# Side-chain changes in a minibinder against a DUF5064 domain-containing protein

The site on this DUF5064 domain-containing protein poses a problem of mixed chemistry. Its helices, strands and loops present aliphatic and aromatic side chains interspersed with charged ones, so a binder must cover nonpolar surface without stranding polar groups away from water.

Target sequence: MFEPGHLNRKKQPGIPGVPDFDIDVYYDVRHDPKEGVLLHFRMTGQVNGRSFTDEFEMHRDTAFNFASRIAKAAVKQGLPVNASPIMRSHSEYDAMFADIRRKLEIRTGEPVNFDNLEKDGF

Starting binder, 66 residues in three helices: STERERRERLREFREIVENAAKVAKKRGIPLGYIVPPLALIGLAMAKSKREFDEMFDELEEVLDAN

Predicted structure:
Amino acid sequence: MFEPGHLNRKKQPGIPGVPDFDIDVYYDVRHDPKEGVLLHFRMTGQVNGRSFTDEFEMHRDTAFNFASRIAKAAVKQGLPVNASPIMRSHSEYDAMFADIRRKLEIRTGEPVNFDNLEKDGF
Amino acid sequence: STERERRERLREFREIVENAAKVAKKRGIPLGYIVPPLALIGLAMAKSKREFDEMFDELEEVLDAN
């Protein structure tokens, strides 16, 4: 289930070997006087029945690279990039990343600020 | 969190990835299908962006070896 600022994902039927999980991701854009535009994540839920609540932040350019890394790894491991019926479970992840890009006002082709990547540990 | 706790979370995550990869290979399913849910699990377990990057490095390493 996706809505702007919130993604919920549960283990999908037919995805083998992945542990049971139910995870809520809440995200919003924050403006820090010293650090600039930040993406804040708060995650809560369970994995194999073990509950958690965690949060952290990343700079604008790091948030863009975060999404790209996941997509690239999936393709490298044989998952087609294009939209197909098999990719339907991906559509909510794509919706979240599109919402993040819109909230950060990142446009296709904008250069990455390497200083911010270093601050975030990329 | 402490360095010991961080290493334990990384070990736990790696075990999750290894098991998922083993099952997917046994069933003949491309490993790319398990990347997004495993990445979400890693994001959820991580206490910082740096720790998520370390977890994602583990994920890539395990999947590349299979």

All structures here, and all gains, losses and neutral effects, are computed rather than measured. Each round applies changes to the incumbent, the best binder so far.

## 1. Asn19Val/Val35Leu

The Asn19Val/Val35Leu variant is predicted to lose much of its affinity and has no reliable pose. In the incumbent, Asn19 hydrogen-bonds to the backbone of target Gly17, and Val35 rests against target Ala73, Ala74 and Gln77. A valine side chain cannot form that bond, but the effects of the two changes are not separated.

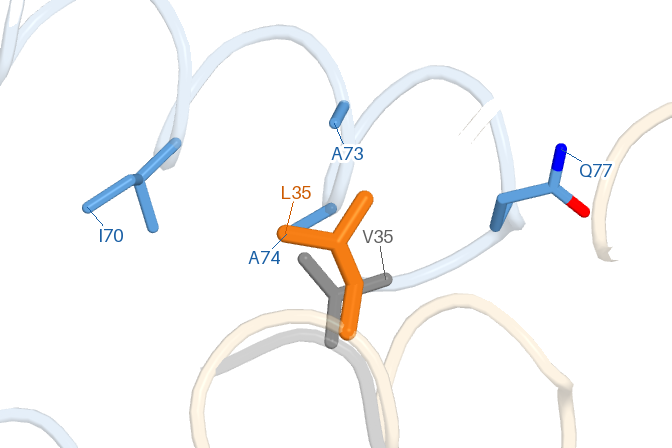
Val35Leu overlaid on the incumbent pose near target Ala73, Ala74 and Gln77, with the old side chain gray, the new one orange and target residues blue. Only one of the repeated predictions is pictured each time, with dashes for its possible hydrogen bonds; the text goes by what most predictions agree on, which may be fewer bonds.

## 2. Val23Asn/Ile41Phe/Ala46Phe/Phe56Tyr

Under Val23Asn/Ile41Phe/Ala46Phe/Phe56Tyr, the interface is expected to become far weaker. Binder Ile41 ordinarily fits against target Pro19, Phe21 and Val47, while binder Val23 and Phe56 also make packing contacts and Ala46 only grazes the surface. The added rings may crowd the site, although no dependable pose is available to show it.

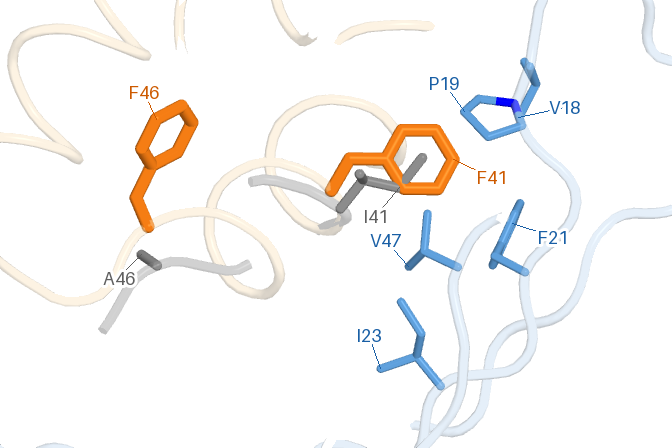
Ile41Phe/Ala46Phe with target Pro19, Phe21, Ile23 and Val47.

## 3. Leu40Glu/Ser48Thr

Carrying Leu40Glu/Ser48Thr, the binder is predicted to bind far worse than the incumbent and cannot be placed with confidence. Binder Leu40 lies against target Arg9, Ile23 and Tyr93, whereas binder Ser48 is peripheral. The cost of burying a carboxylate at position 40 is the likelier cause, despite the nearby arginine.

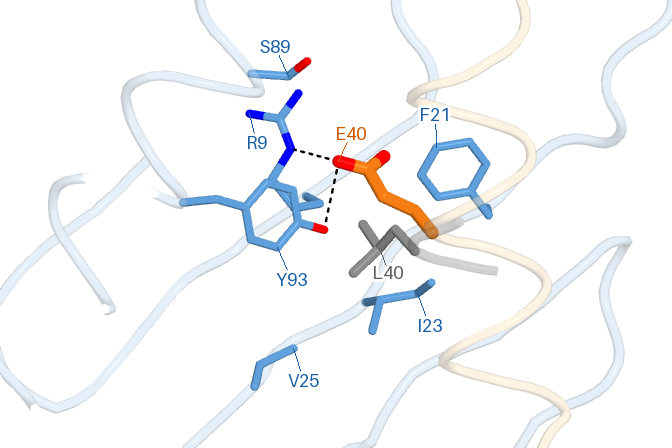
Leu40Glu with target Arg9, Ile23 and Tyr93.

## 4. Pro36Gly/Ala39Val

Due to Pro36Gly/Ala39Val, the modelled interaction is severely undermined, leaving the pose uncertain. Binder Pro36 and Ala39 originally meet target Tyr93 and Ile70, respectively. Glycine removes nonpolar surface and β-branched valine suits a helix less well than alanine, so either could contribute.

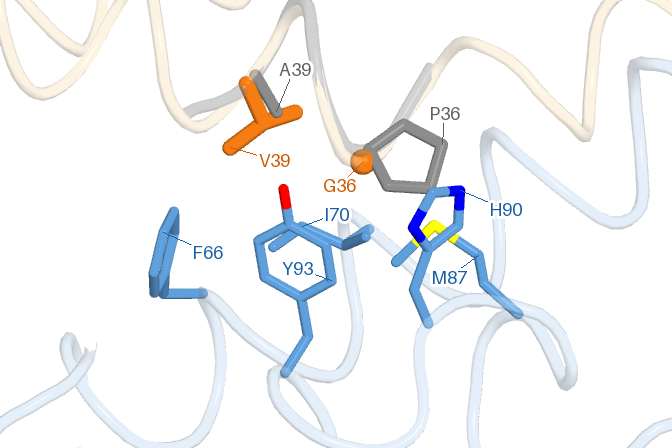
Pro36Gly/Ala39Val with target Ile70, His90 and Tyr93.

## 5. Asp53Lys/Asp57Glu

The Asp53Lys/Asp57Glu variant gains predicted affinity and becomes the incumbent. Both aspartates give up salt bridges to target Arg69: Lys53 now lies along target Gly121 and Phe122, and binder Glu57 only brushes the arginine. Binder Lys49 also acquires a salt bridge to target Asp120. The new contacts apparently outweigh the lost ion pairs.

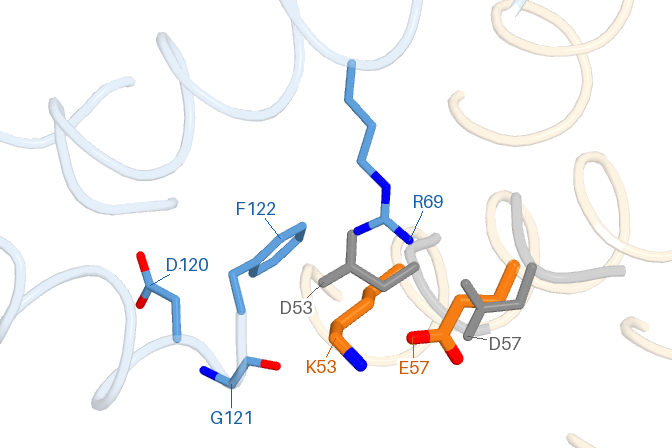
Asp53Lys/Asp57Glu with target Arg69, Asp120, Gly121 and Phe122.

## 6. Ala46Ile/Lys53Tyr

Under Ala46Ile/Lys53Tyr, the computed interface becomes much weaker. Tyr53 keeps the lysine's contacts with target Gly121 and Phe122, but Ile46 finds no lasting partner. Binder Leu43, Ala44 and Lys47 lose packing against target Val25, Ile23 and Asp54, respectively, suggesting that this segment seats less well on the target's strands.

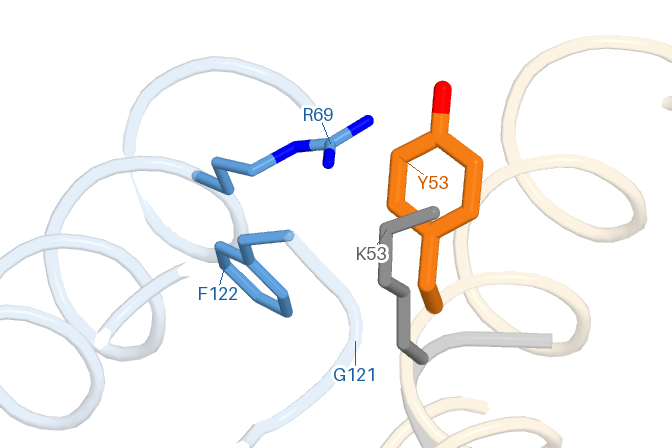
Lys53Tyr with target Arg69, Gly121 and Phe122.

## 7. Ile16Met/Pro36Phe

Carrying Ile16Met/Pro36Phe, the binder is expected to bind better than the incumbent and replaces it. Where proline meets target His90 and Tyr93, Phe36 also reaches target Ile70, Ala71, Ala74 and Phe97, plausibly filling a hydrophobic pocket. Met16 retains target Pro19 and adds Val47, so both changes may help.

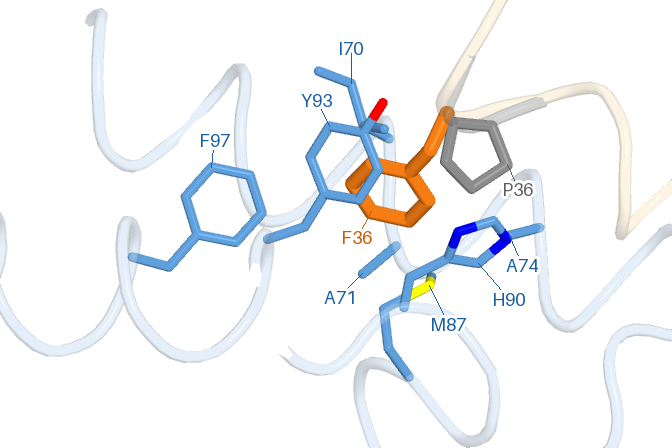
Pro36Phe with target Ile70, Ala74, His90, Tyr93 and Phe97.

## 8. Glu12Met/Leu40Lys/Leu43Phe/Glu60Asp

Due to Glu12Met/Leu40Lys/Leu43Phe/Glu60Asp, the predicted interaction is greatly undermined, and no credible pose emerges. Methionine cannot keep Glu12's salt bridge to target Arg50, and aspartate shortens Glu60's reach toward target Arg69. Lys40 puts charge at a packing position, while Phe43 may overfill the leucine's space beside target Phe41 and Met43. Any of these could be responsible.

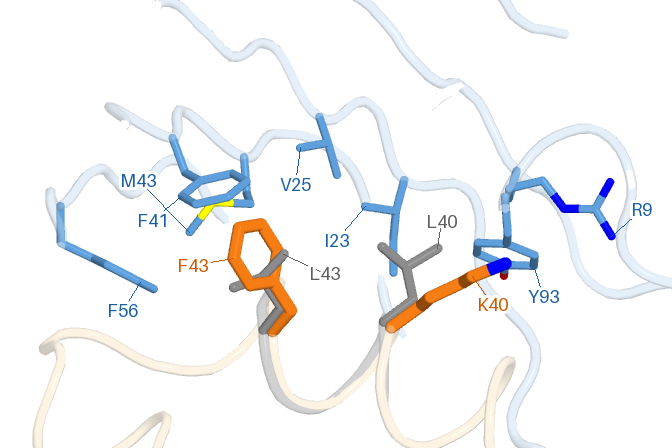
Leu40Lys/Leu43Phe overlaid on the incumbent pose near target Arg9, Ile23, Phe41 and Met43.

## 9. Asn19Gln/Glu60Pro

The Asn19Gln/Glu60Pro variant loses predicted affinity. Gln19 drops the hydrogen bond to target Gly17, and Pro60 trades the salt bridge to target Arg69 for a glancing contact with target Ala73. Proline may also distort the binder's third helix, and new packing by binder Phe52 does not compensate.

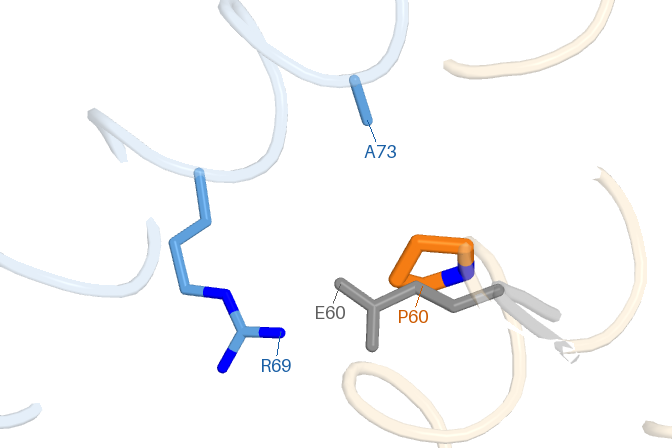
Glu60Pro with target Arg69 and Ala73.

## 10. Pro37Asp/Lys49Ala

Under Pro37Asp/Lys49Ala, the interface is predicted to become stronger, and both changes are kept. Asp37 preserves the proline's contact with target Phe21 while adding a salt bridge to target Arg9 and a hydrogen bond to target Tyr93. These partners probably repay the cost of desolvating the carboxylate. Ala49 still touches target Met58 and Asp120 but forfeits the salt bridge to the latter.

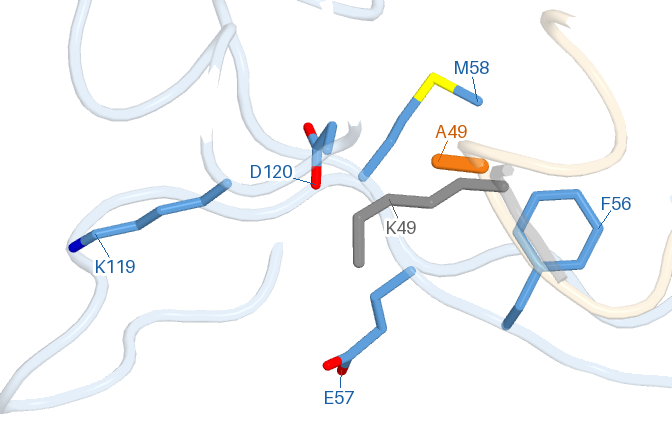
Lys49Ala with target Phe56, Met58 and Asp120.

## 11. Phe36Leu/Asp37Pro/Ala49Lys/Lys53Asp

Carrying Phe36Leu/Asp37Pro/Ala49Lys/Lys53Asp, the binder is computed to bind far worse than the incumbent, with no well-defined pose. Three positions revert to their starting residues, and position 36 loses its ring. Removing the polar links to target Arg9 and Tyr93 while shrinking the neighbouring pocket residue may explain the loss.

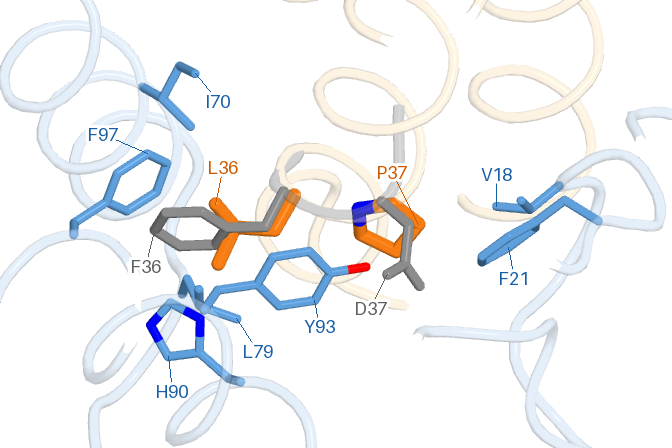
Phe36Leu/Asp37Pro with target Phe21, Ile70, Tyr93 and Phe97.

## 12. Asn19Glu/Lys47Arg

With Asn19Glu/Lys47Arg, the modelled interaction is essentially undisturbed, and the incumbent stays. Arg47 reproduces the lysine's packing and salt bridge with target Asp54, as suits another long cation. Binder Asn19 by now only skims target Gly17, and glutamate does the same.

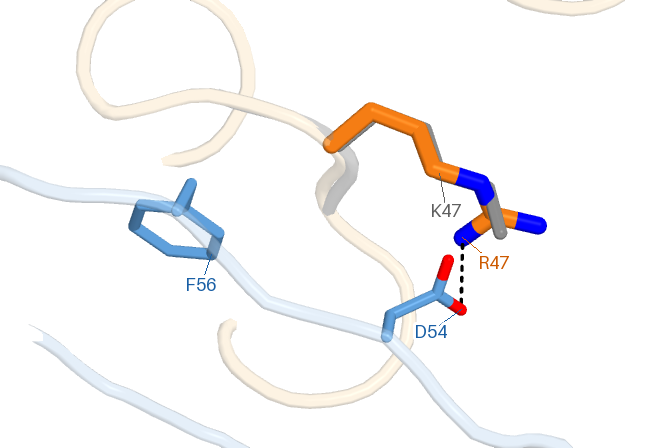
Lys47Arg with target Asp54 and Phe56.

## 13. Leu31Asn/Ser48Trp/Lys53Trp/Asp64Gly

The Leu31Asn/Ser48Trp/Lys53Trp/Asp64Gly variant suffers a large loss of predicted affinity and adopts a different pose. Trp48 engages target Val47, Arg50 and Phe52. However, position 31 leaves target Gln77, position 53 leaves target Phe66 and Phe122, and position 64 loses its salt bridge to target Lys76. A new local contact need not improve the whole interface.

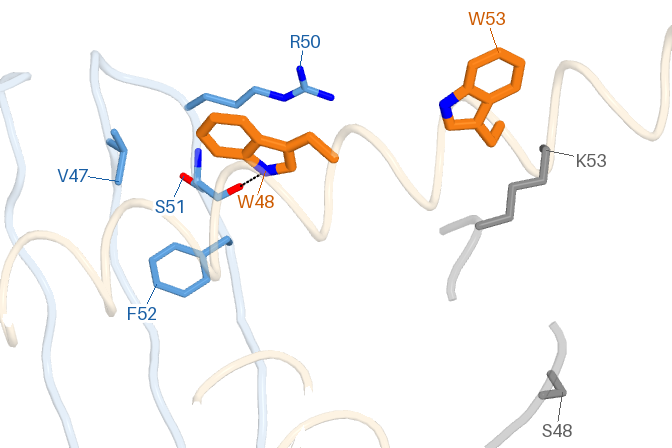
Ser48Trp/Lys53Trp near target Val47, Arg50 and Phe52, with the incumbent overlaid on the new pose.

## 14. Leu31Phe/Phe52Asp

Under Leu31Phe/Phe52Asp, the interface is expected to become far weaker, and its geometry is unresolved. In the incumbent, Leu31 contacts target Gln77 and Phe52 rests on target Phe66. Placing a carboxylate against that aromatic surface is probably costly, although the bulkier residue at position 31 may also interfere.

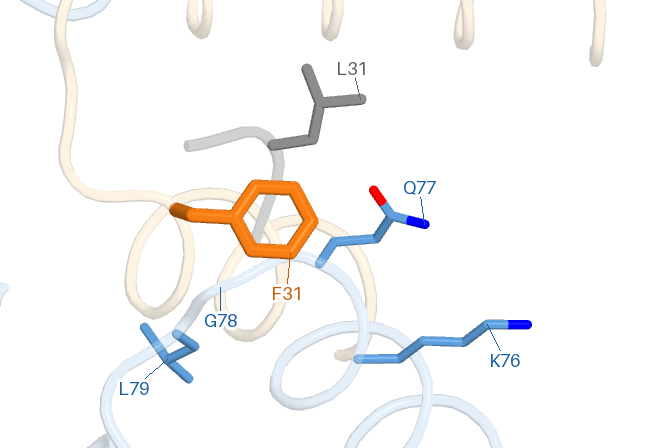
Leu31Phe overlaid on the incumbent pose near target Lys76, Gln77 and Leu79.

## 15. Leu31Val/Val35Leu

Carrying Leu31Val/Val35Leu, the binder is predicted to bind much worse than the incumbent and lacks a trustworthy pose. Leu31 holds target Gln77 through packing and a backbone hydrogen bond, while Val35 covers target Ala73 and Ala74. Reshaping adjacent helical turns together may spoil this fit.

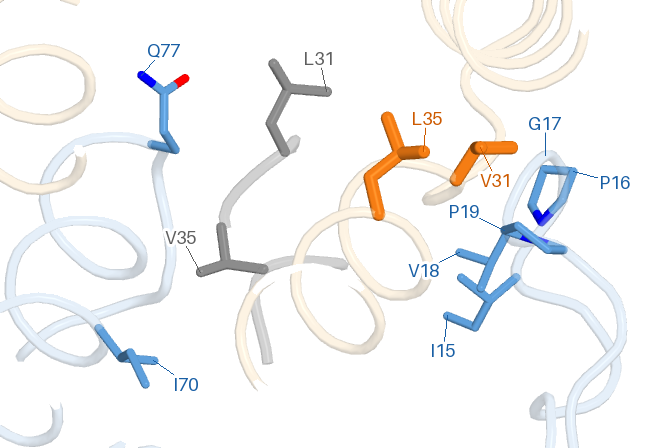
Leu31Val/Val35Leu overlaid on the incumbent pose, with target Pro16, Val18, Ile70 and Gln77.

## 16. Lys47Arg/Phe56Asp

Due to Lys47Arg/Phe56Asp, the computed interaction is heavily undermined, with no convincing placement of the binder. Because Arg47 is tolerated in round 12, suspicion falls on Phe56Asp. The binder's ring normally lies across target Arg69 and Ile70, a surface that a short, charged side chain is unlikely to cover.

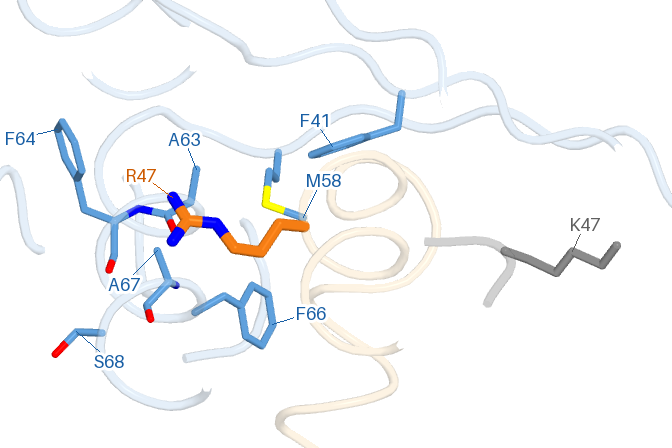
Lys47Arg overlaid on the incumbent pose, with target Phe41, Met58 and Phe66.

## 17. Asp37Asn/Lys53Ile

The Asp37Asn/Lys53Ile variant is predicted to lose affinity sharply, and its pose is indeterminate. Asparagine resembles aspartate in shape but cannot form the salt bridge to target Arg9. This is consistent with a need for charge at position 37, though isoleucine may also disrupt the lysine's packing against target Phe66 and Phe122.

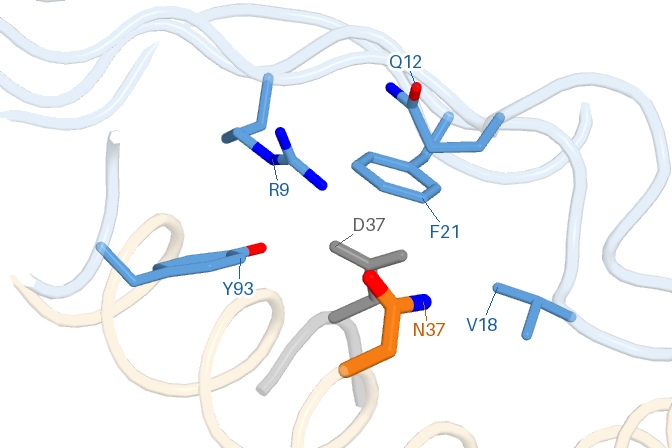
Asp37Asn overlaid on the incumbent pose near target Arg9, Phe21 and Tyr93.

## 18. Asn19Glu/Val23Glu/Tyr33Asp/Val35Leu

Under Asn19Glu/Val23Glu/Tyr33Asp/Val35Leu, the modelled interface becomes stronger, and all four changes are kept. Asp33 exchanges the tyrosine's packing against target Leu79 and Pro80 for a hydrogen bond to target Ser84 and contact with Met87. The other three positions keep their partners. Binder Glu57 gains a salt bridge to target Arg69, while binder Leu31 and Gly32 release target Gln77. Val35Leu also appears in the losses of rounds 1 and 15, so its effect may depend on the accompanying changes.

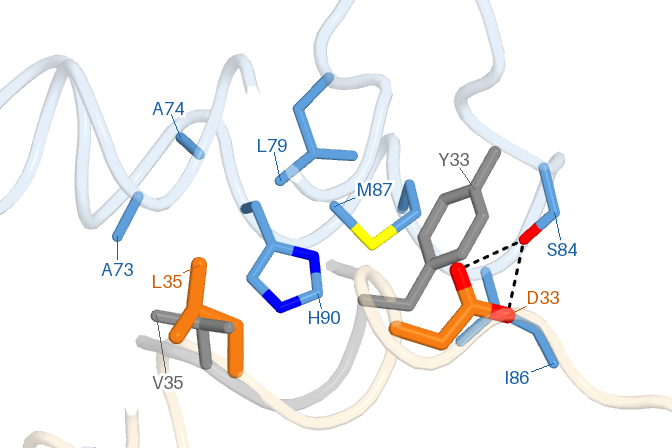
Tyr33Asp/Val35Leu with target Ala73, Ala74, Ser84 and Met87.

## The resulting design and the target's preferences

The best design is that of round 18, which also carries the changes from rounds 5, 7 and 10. It is predicted to bind far better than the starting binder, with a confidently modelled interface.

Final sequence: STERERRERLREFREMVEEAAKEAKKRGIPLGDILFDLALIGLAMAKSAREFKEMFEELEEVLDAN

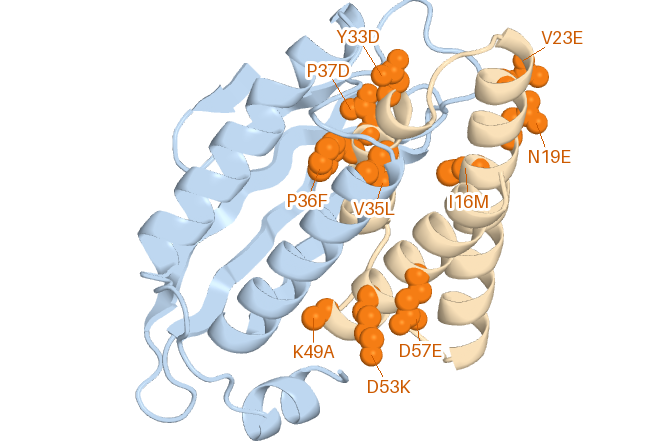
The final complex, with the target pale blue, the binder pale orange and side chains that differ from the start as orange spheres.

The predictions favor a largely hydrophobic second helix at the centre of the interface. Binder Phe36 sits among target Ile70, His90, Tyr93 and Phe97, while binder Leu40, Ile41 and Leu43 cover the target's strands. Acidic residues suit this helix where they find specific partners: Asp37 with target Arg9 and Tyr93, and Asp33 with target Ser84.

Around this core, the favored binder has nonpolar Met16, aromatic Phe52 and Phe56, and Lys53 against target Phe122. Binder Glu12 pairs with target Arg50, binder Glu57 and Glu60 with target Arg69, and binder Asp64 with target Lys76. Either lysine or arginine at position 47 serves target Asp54.

Because every round combines changes, preferences at single positions remain inferences. With that limit, the predictions argue against charge at binder position 40, aspartate at 52 or 56, bulky residues at 46, proline at 60, and giving up the ring at 36 or the carboxylate at 37.